Scientist: The target is a Streptomyces oxidoreductase, possibly just one domain of it, and the binder is a nanobody, numbered sequentially rather than by an antibody scheme.

Target: MSYPYELGGEALWDAGYHSGRLYASLARGAAESVGLPTGLTETPHGSCDIDLPTFRAFVQGLYARYSSTSHPVTHGLARGLLVTSLVLLERAGAPLTLKPEHEEALGEEKTAFAHAMGDGEQGRSLG

Starting nanobody: DVQLVESGGGLVQPGGSLRLSCAASGRTFSELNSGWFRQAPGKAREFVVAISTYNVTHDAVSLEGRFTISRDNAKNTVYLQINSLRPEDTAVYYCASFDPSTNFYDLTPDNILYWGQGTLVTVSS

Structure prediction before any mutation:
Amino acid sequence: MSYPYELGGEALWDAGYHSGRLYASLARGAAESVGLPTGLTETPHGSCDIDLPTFRAFVQGLYARYSSTSHPVTHGLARGLLVTSLVLLERAGAPLTLKPEHEEALGEEKTAFAHAMGDGEQGRSLG
Amino acid sequence: DVQLVESGGGLVQPGGSLRLSCAASGRTFSELNSGWFRQAPGKAREFVVAISTYNVTHDAVSLEGRFTISRDNAKNTVYLQINSLRPEDTAVYYCASFDPSTNFYDLTPDNILYWGQGTLVTVSS
């Protein structure tokens, strides 16, 4: 069972049902904090459509909050959501430019998430 | 390294259609995004259309949707369908490959890793 994230009918992330719905819930919660809509819309068929301009602006807002503080709890709560979103933006062809220190700090996790988000096994997506 | 070879260019009448092909070699082609640029006589090379490894596409707004890109990874080939051809579409068309980390929606020639040799499309009245 899956919960694909799609742009223009193309799956950018064929997420497992649990992981996919969790990401959507976290994004909705963060939207209130950053003051921006997510650009993510659940379809009647159990997938999520991405409105790219809106989603990119949302992720820019997530990054701005991440960048505005070095508080370890804030970074820890935000990293999974931010990194997943950065992978989706890269797959959509619209990556963000991050400060060099953040490119270094997030690089390994972004690589690991990208692998997990496209490395499904036997009818199951790991991310 | 990736090598790109375009084909399918030629002389067409206004209002006509043409399909260009770009044959690629190299194992890393499937890991790269692809696109088409063009260069009219005396002008800078300009972006036409691109396709990502996830089949997301983007075209230049000024071309009014007349240019459609597609990709066949099994054949290592990228296609450009050009419809409703106009005399101003006369140009050399270049196949291009670029890194997936490049901003897909703000492509310039400087972003391109590999270029084809180009194929000439002439639209004459």
């Amino acid at each position: 069972m899956s919960y694909p994230y799609e742009l223009g009918g193309e799956a950018l992330w064929d997420a497992g049902y649990h992981s996919g719905r969790l990401y959507a819930s976290l994004a909705r919660g963060a939207a209130e904090s950053v003051g921006l809509p997510t650009g993510l819309t659940e379809t009647p068929h159990g997938s999520c459509d991405i409105d790219l301009p809106t989603f990119r602006a949302f992720v820019q807002g997530l990054y701005a909050r991440y960048s505005s503080t070095s508080h370890p709890v804030t970074h820890g709560l935000a990293r999974g959501l931010l990194v997943t979103s950065l992978v989706l933006l890269e797959r959509a062809g619209a990556p963000l430019t991050l400060k060099p220190e953040h490119e270094e700090a997030l690089g390994e996790e972004k690589t690991a998430f990208a692998h997990a988000m496209g490395d499904g096994e036997q009818g199951r997506s790991l991310g | 390294d990736v090598q790109l070879v375009e084909s399918g260019g030629g002389l067409v009448q206004p209002g006509g259609s043409l399909r260009l092909s770009c044959a690629a070699s190299g194992r890393t082609f499937s890991e790269l995004n692809s696109g088409w640029f063009r260069q009219a006589p005396g002008k800078a090379r300009e972006f036409v259309v691109a396709i990502s490894t996830y089949n997301v596409t983007h075209d230049a707004v000024s071309l009014e949707g007349r240019f459609t890109i597609s990709r066949d990874n099994a054949k290592n080939t990228v296609y450009l369908q050009i419809n409703s051809l106009r005399p101003e579409d006369t140009a050399v068309y270049y196949c291009a490959s670029f890194d997936p980390s490049t901003n897909f929606y703000d492509l310039t020639p400087d972003n391109i890793l590999y270029w084809g040799q180009g194929t000439l499309v002439t639209v004459s009245s």

Where is the site?

Colleague: It spans target strand residues L7 and E10 to L12, helical L52, R56 and E90 to A92, and the loop G93 to P95. All structures and binding outcomes here come from computation, not measurement.

In the nanobody's CDR2, Y54 lies against target L12 and R91, N55 against E10, and V56 against L7. In CDR3, F104 and Y105 meet the target's loop. Each mutant is built on and compared with the template, the best design so far.

Scientist: What does T102V do in CDR3?

Colleague: Predicted affinity rises, and this becomes the template. Both threonine and valine only graze target G93 and P95, so the contacts don't explain why swapping a hydroxyl for a methyl helps.

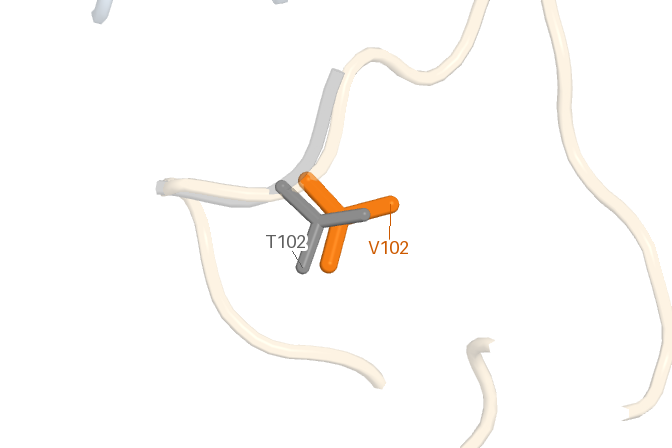
T102V, with the old side chain gray and the new orange; target residues, blue in close-ups, are too distant to appear here. These views use one predicted model apiece and draw its polar contacts as dashes; the description keeps to bonds found in a majority of the models.

Scientist: And Y54N+N55H+F104G, across CDR2 and CDR3?

Colleague: Predicted affinity falls sharply, and the mutant cannot be placed reliably. Losing the rings that lay against target L12, R91 and G93 may be responsible, but the contact with target E10 could suffer too.

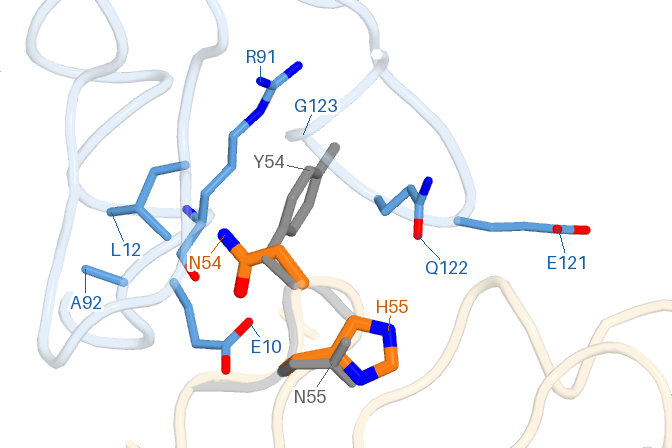
Y54N and N55H laid onto the template's pose, near target E10, L12 and R91.

Scientist: What about F104I alone?

Colleague: It is predicted to impair binding. Phenylalanine rests on target G93, and their backbones share a hydrogen bond. Isoleucine could in principle keep that bond, but its pose is uncertain, leaving the cause open.

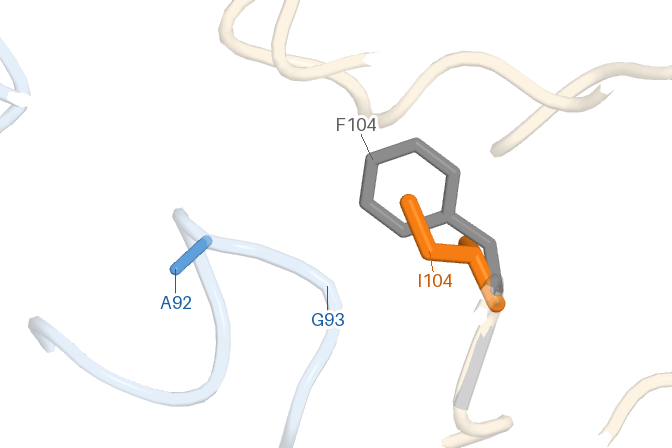
F104I beside target A92 and G93.

Scientist: How does S101Y fare in CDR3?

Colleague: It underperforms badly in silico. Serine just brushes target E90 and P95, and the mutant has no dependable pose. A bulky, rigid ring may not fit there.

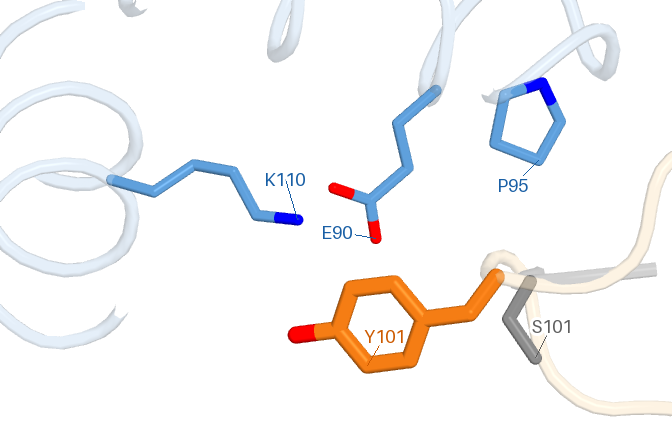
S101Y with target E90, P95 and K110.

Scientist: And Y54V in CDR2?

Colleague: Predicted affinity is much lower. Tyrosine packs against target L12 and R91 and hydrogen-bonds to that arginine. No trustworthy pose emerges for valine, which probably lacks the reach and flat face to cover them.

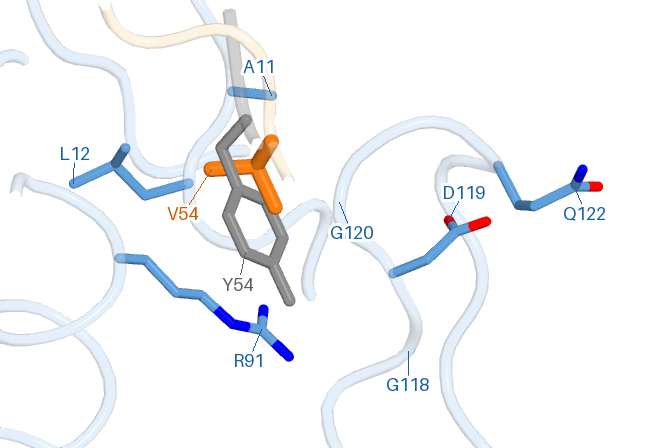
Y54V with target A11, L12 and R91.

Scientist: What happens with Y105H in CDR3?

Colleague: It is predicted to be neutral, so the template stays. Tyrosine contacts target L52, G93 and A94 and hydrogen-bonds to the A92 backbone, whereas histidine finds no lasting partner. New contacts may compensate: binder S52 bonds to the target's R91 backbone, while binder V56 and N103 settle against target A92 and P95, respectively.

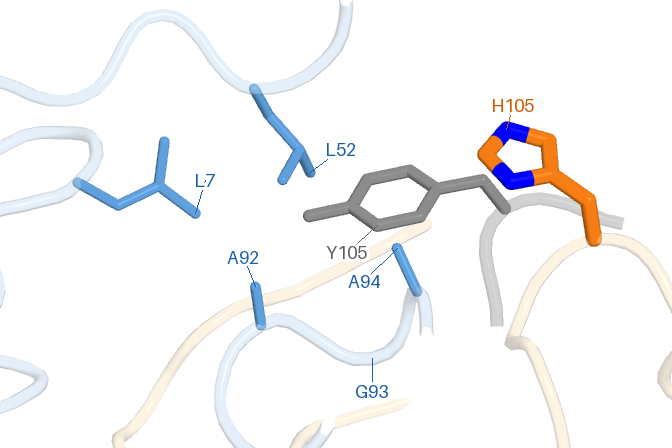
Y105H with target L52, A92, G93 and A94.

Scientist: What about Y54T?

Colleague: Predicted affinity drops steeply, with no reliable pose. Threonine offers a hydroxyl but is short and branched like valine, suggesting that a hydroxyl cannot replace a ring against target L12 and R91.

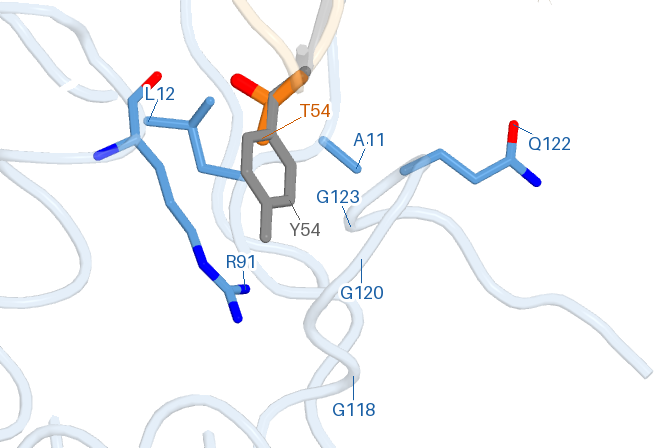
Y54T laid onto the template's pose, near target L12 and R91.

Scientist: And S30N+V102I+Y105G, in CDR1 and CDR3?

Colleague: Predicted affinity is about level, and none is kept. Binder position 30 has no steady contact either way, and 102 still skims target G93 and P95. Glycine gives up the tyrosine's contacts, but binder S52 again bonds to the target's R91 backbone and V56 meets target A92, perhaps offsetting the loss.

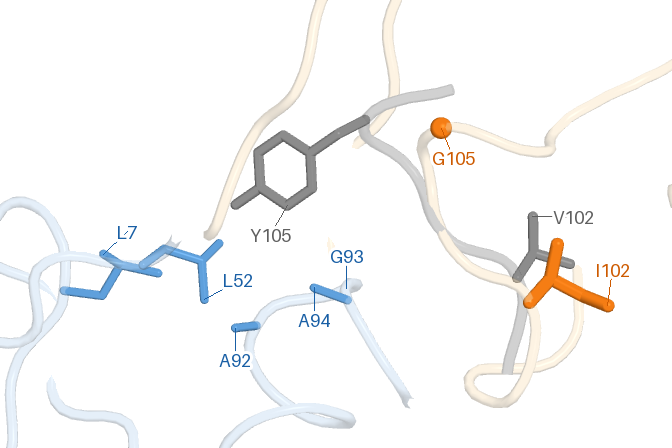
Y105G and V102I with target L52, A92, G93 and A94.

Scientist: What does S101I+F104H+Y105I do within CDR3?

Colleague: It is predicted to be strongly deleterious. Side chains facing target L52, E90 and the G93 loop change together, and without a credible pose the blame cannot be divided.

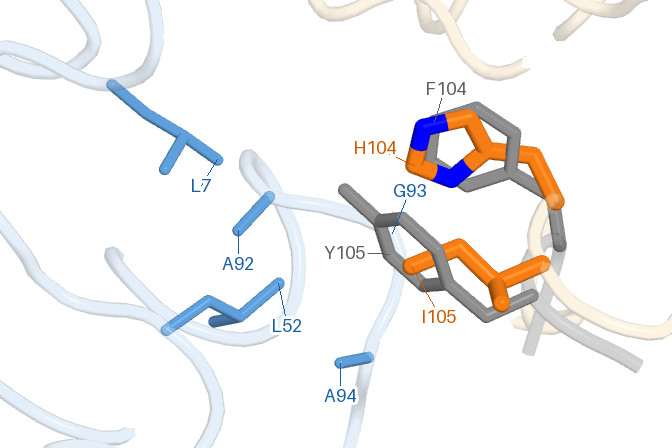
Y105I and F104H laid onto the template's pose, near target L52, G93 and A94.

Scientist: And V102I by itself?

Colleague: Predicted affinity hardly moves, so valine stays. Despite its extra carbon, isoleucine remains at the fringe of target G93 and P95.

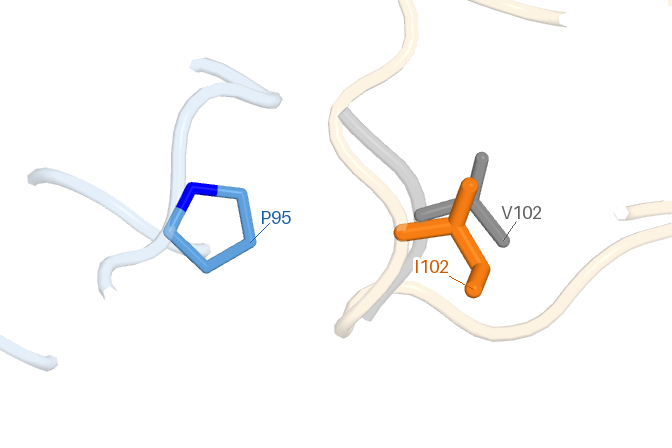
V102I near target P95.

Scientist: How about V102I+N103S+F104L?

Colleague: That underperforms in silico, and its placement is uncertain. In the template, N103 lightly touches target R56 and G93 to P95, while F104 sits on G93. Since V102I alone is neutral, the other substitutions or the combination are likelier causes.

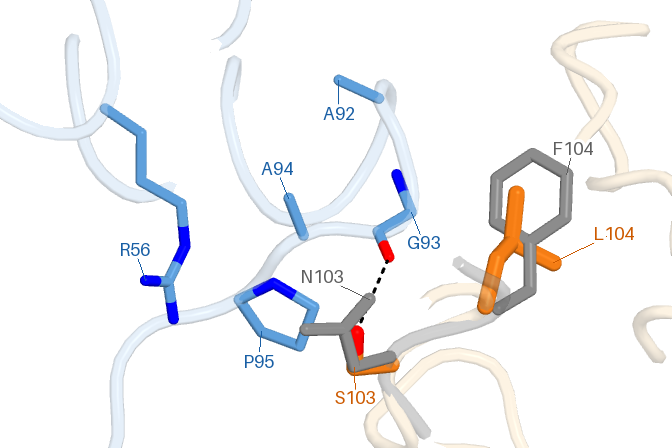
N103S and F104L with target R56, G93, A94 and P95.

Scientist: What does S52T do in CDR2?

Colleague: Predicted affinity is much higher, making this the template. Serine only grazes target R91, whereas threonine hydrogen-bonds to its backbone. The added methyl may hold the hydroxyl in a suitable orientation. Binder V56 also gains packing against target A92, although binder Y105 loses its bond to that residue's backbone.

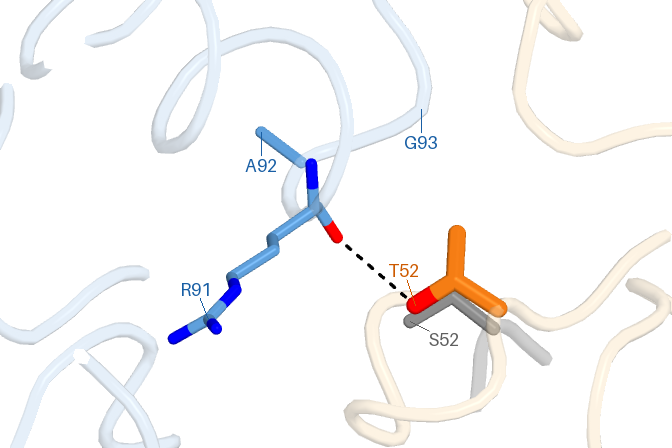
S52T with target R91, A92 and G93.

Scientist: And P100V in CDR3?

Colleague: It is predicted to be neutral and isn't kept. Valine lies against target E90 as proline does, so the proline ring seems dispensable.

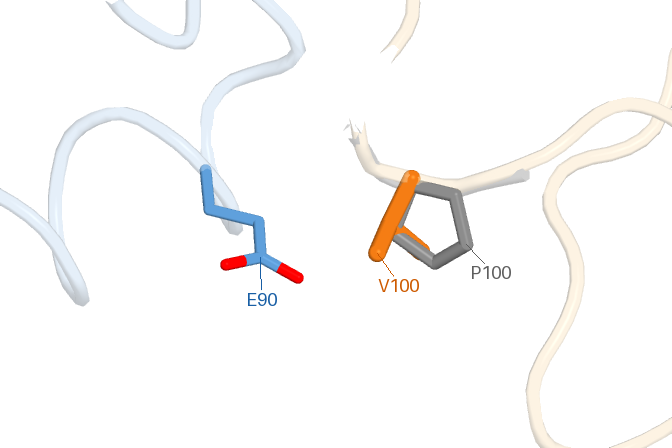
P100V beside target E90.

Scientist: What about T53W+V102Q+F104H, across CDR2 and CDR3?

Colleague: It is predicted to impair binding severely, and no clear pose emerges. Binder T53 has no stable contact, V102 is peripheral, and F104 rests on target G93. Tryptophan's bulk or the added CDR3 polarity might interfere, but neither is isolated.

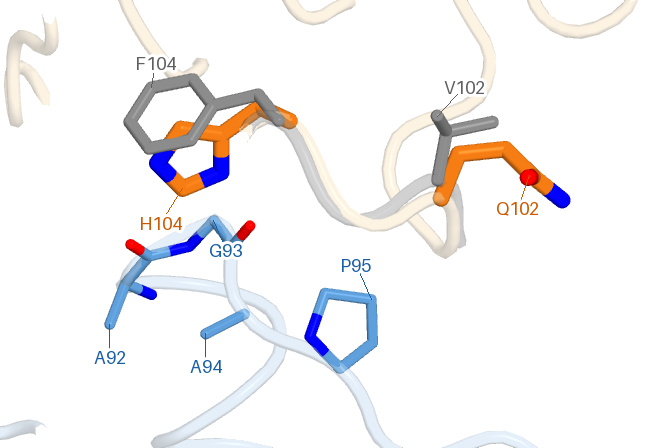
F104H and V102Q laid onto the template's pose, near target G93 and P95.

Scientist: How does S101R fare?

Colleague: Predicted affinity is essentially unchanged, so serine stays. Where serine brushes target E90 and P95, arginine approaches the like-charged target K110. Its flexibility may let it fit where tyrosine apparently cannot, though the templates differ.

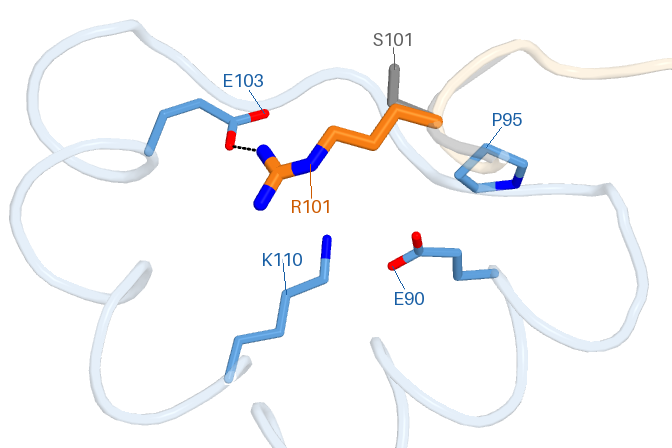
S101R with target E90, P95 and K110.

Scientist: And T52V+Y54F+N55P, all in CDR2?

Colleague: Predicted affinity is far lower, with the pose unresolved. Both hydroxyls available to bond with target R91 disappear, and proline may distort the loop beside target E10. Any of these could contribute.

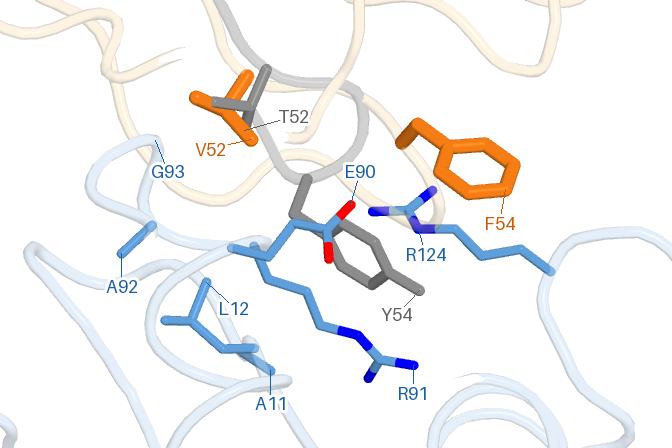
Y54F and T52V laid onto the template's pose, near target L12, R91 and A92.

Scientist: What about Y54H+F104I+D106E, in CDR2 and CDR3?

Colleague: It is predicted to improve binding and becomes the template. Histidine keeps a flat ring against target L12 and R91, without tyrosine's hydrogen bond. Isoleucine preserves the packing and backbone bond with target G93, and binder Y105 regains its bond to the target's A92 backbone. Neither acid at binder position 106 makes steady contact. No substitution can take sole credit, and since F104I alone underperforms on an earlier template, context appears to matter.

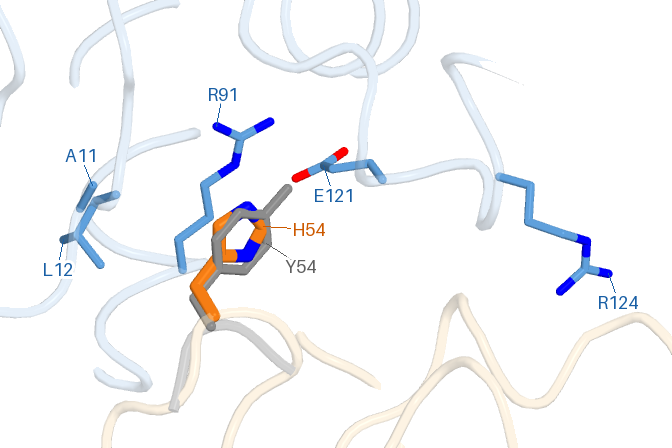
Y54H with target A11, L12 and R91.

Scientist: And P100N?

Colleague: Predicted affinity holds about steady, so proline stays. Asparagine trades packing against target E90 for a hydrogen bond to it, apparently an even exchange.

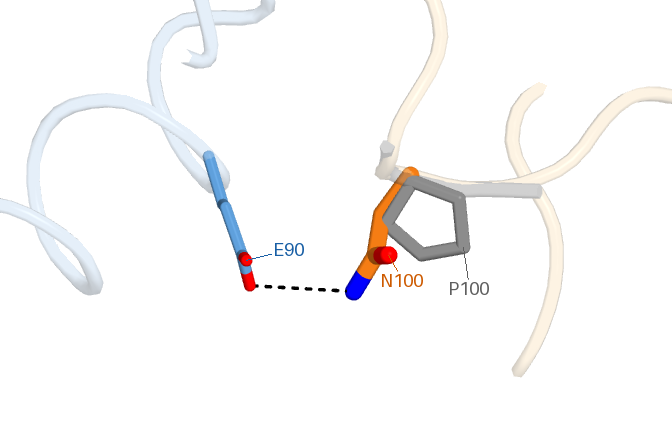
P100N beside target E90.

Scientist: Which design comes out best overall?

Colleague: The one carrying S52T+Y54H+T102V+F104I+D106E, with a confidently modelled interface and much higher predicted affinity than the start.

Its sequence: DVQLVESGGGLVQPGGSLRLSCAASGRTFSELNSGWFRQAPGKAREFVVAITTHNVTHDAVSLEGRFTISRDNAKNTVYLQINSLRPEDTAVYYCASFDPSVNIYELTPDNILYWGQGTLVTVSS

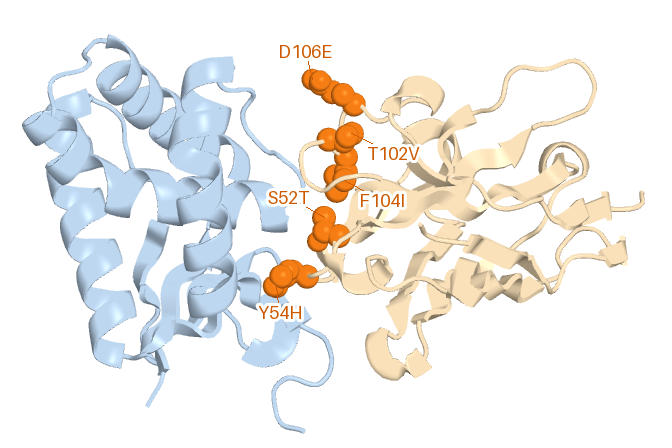
The final complex, with the target pale blue, the binder pale orange and side chains that differ from the start as orange spheres.

Scientist: So what does this target want from a binder?

Colleague: In CDR2, the predictions favor threonine at 52, bonding to the target's R91 backbone, and a ring at 54, tyrosine or histidine, covering target L12 and R91. Binder N55 adds packing against target E10, and V56 against target L7 and A92, though neither is varied alone.

In CDR3, they favor a hydrophobic residue at 104 with its backbone bonded to target G93: phenylalanine or, in the final context, isoleucine. Valine or isoleucine suits 102. Binder Y105 covers target L52 and the loop yet appears replaceable, and position 100 can meet target E90 through packing or a hydrogen bond.

They disfavor short, branched side chains at binder position 54 and tyrosine at 101. Combinations that strip the hydroxyls from 52 and 54 while adding proline at 55, or put glycine, histidine or leucine at 104, also fare poorly, though the individual causes remain unresolved.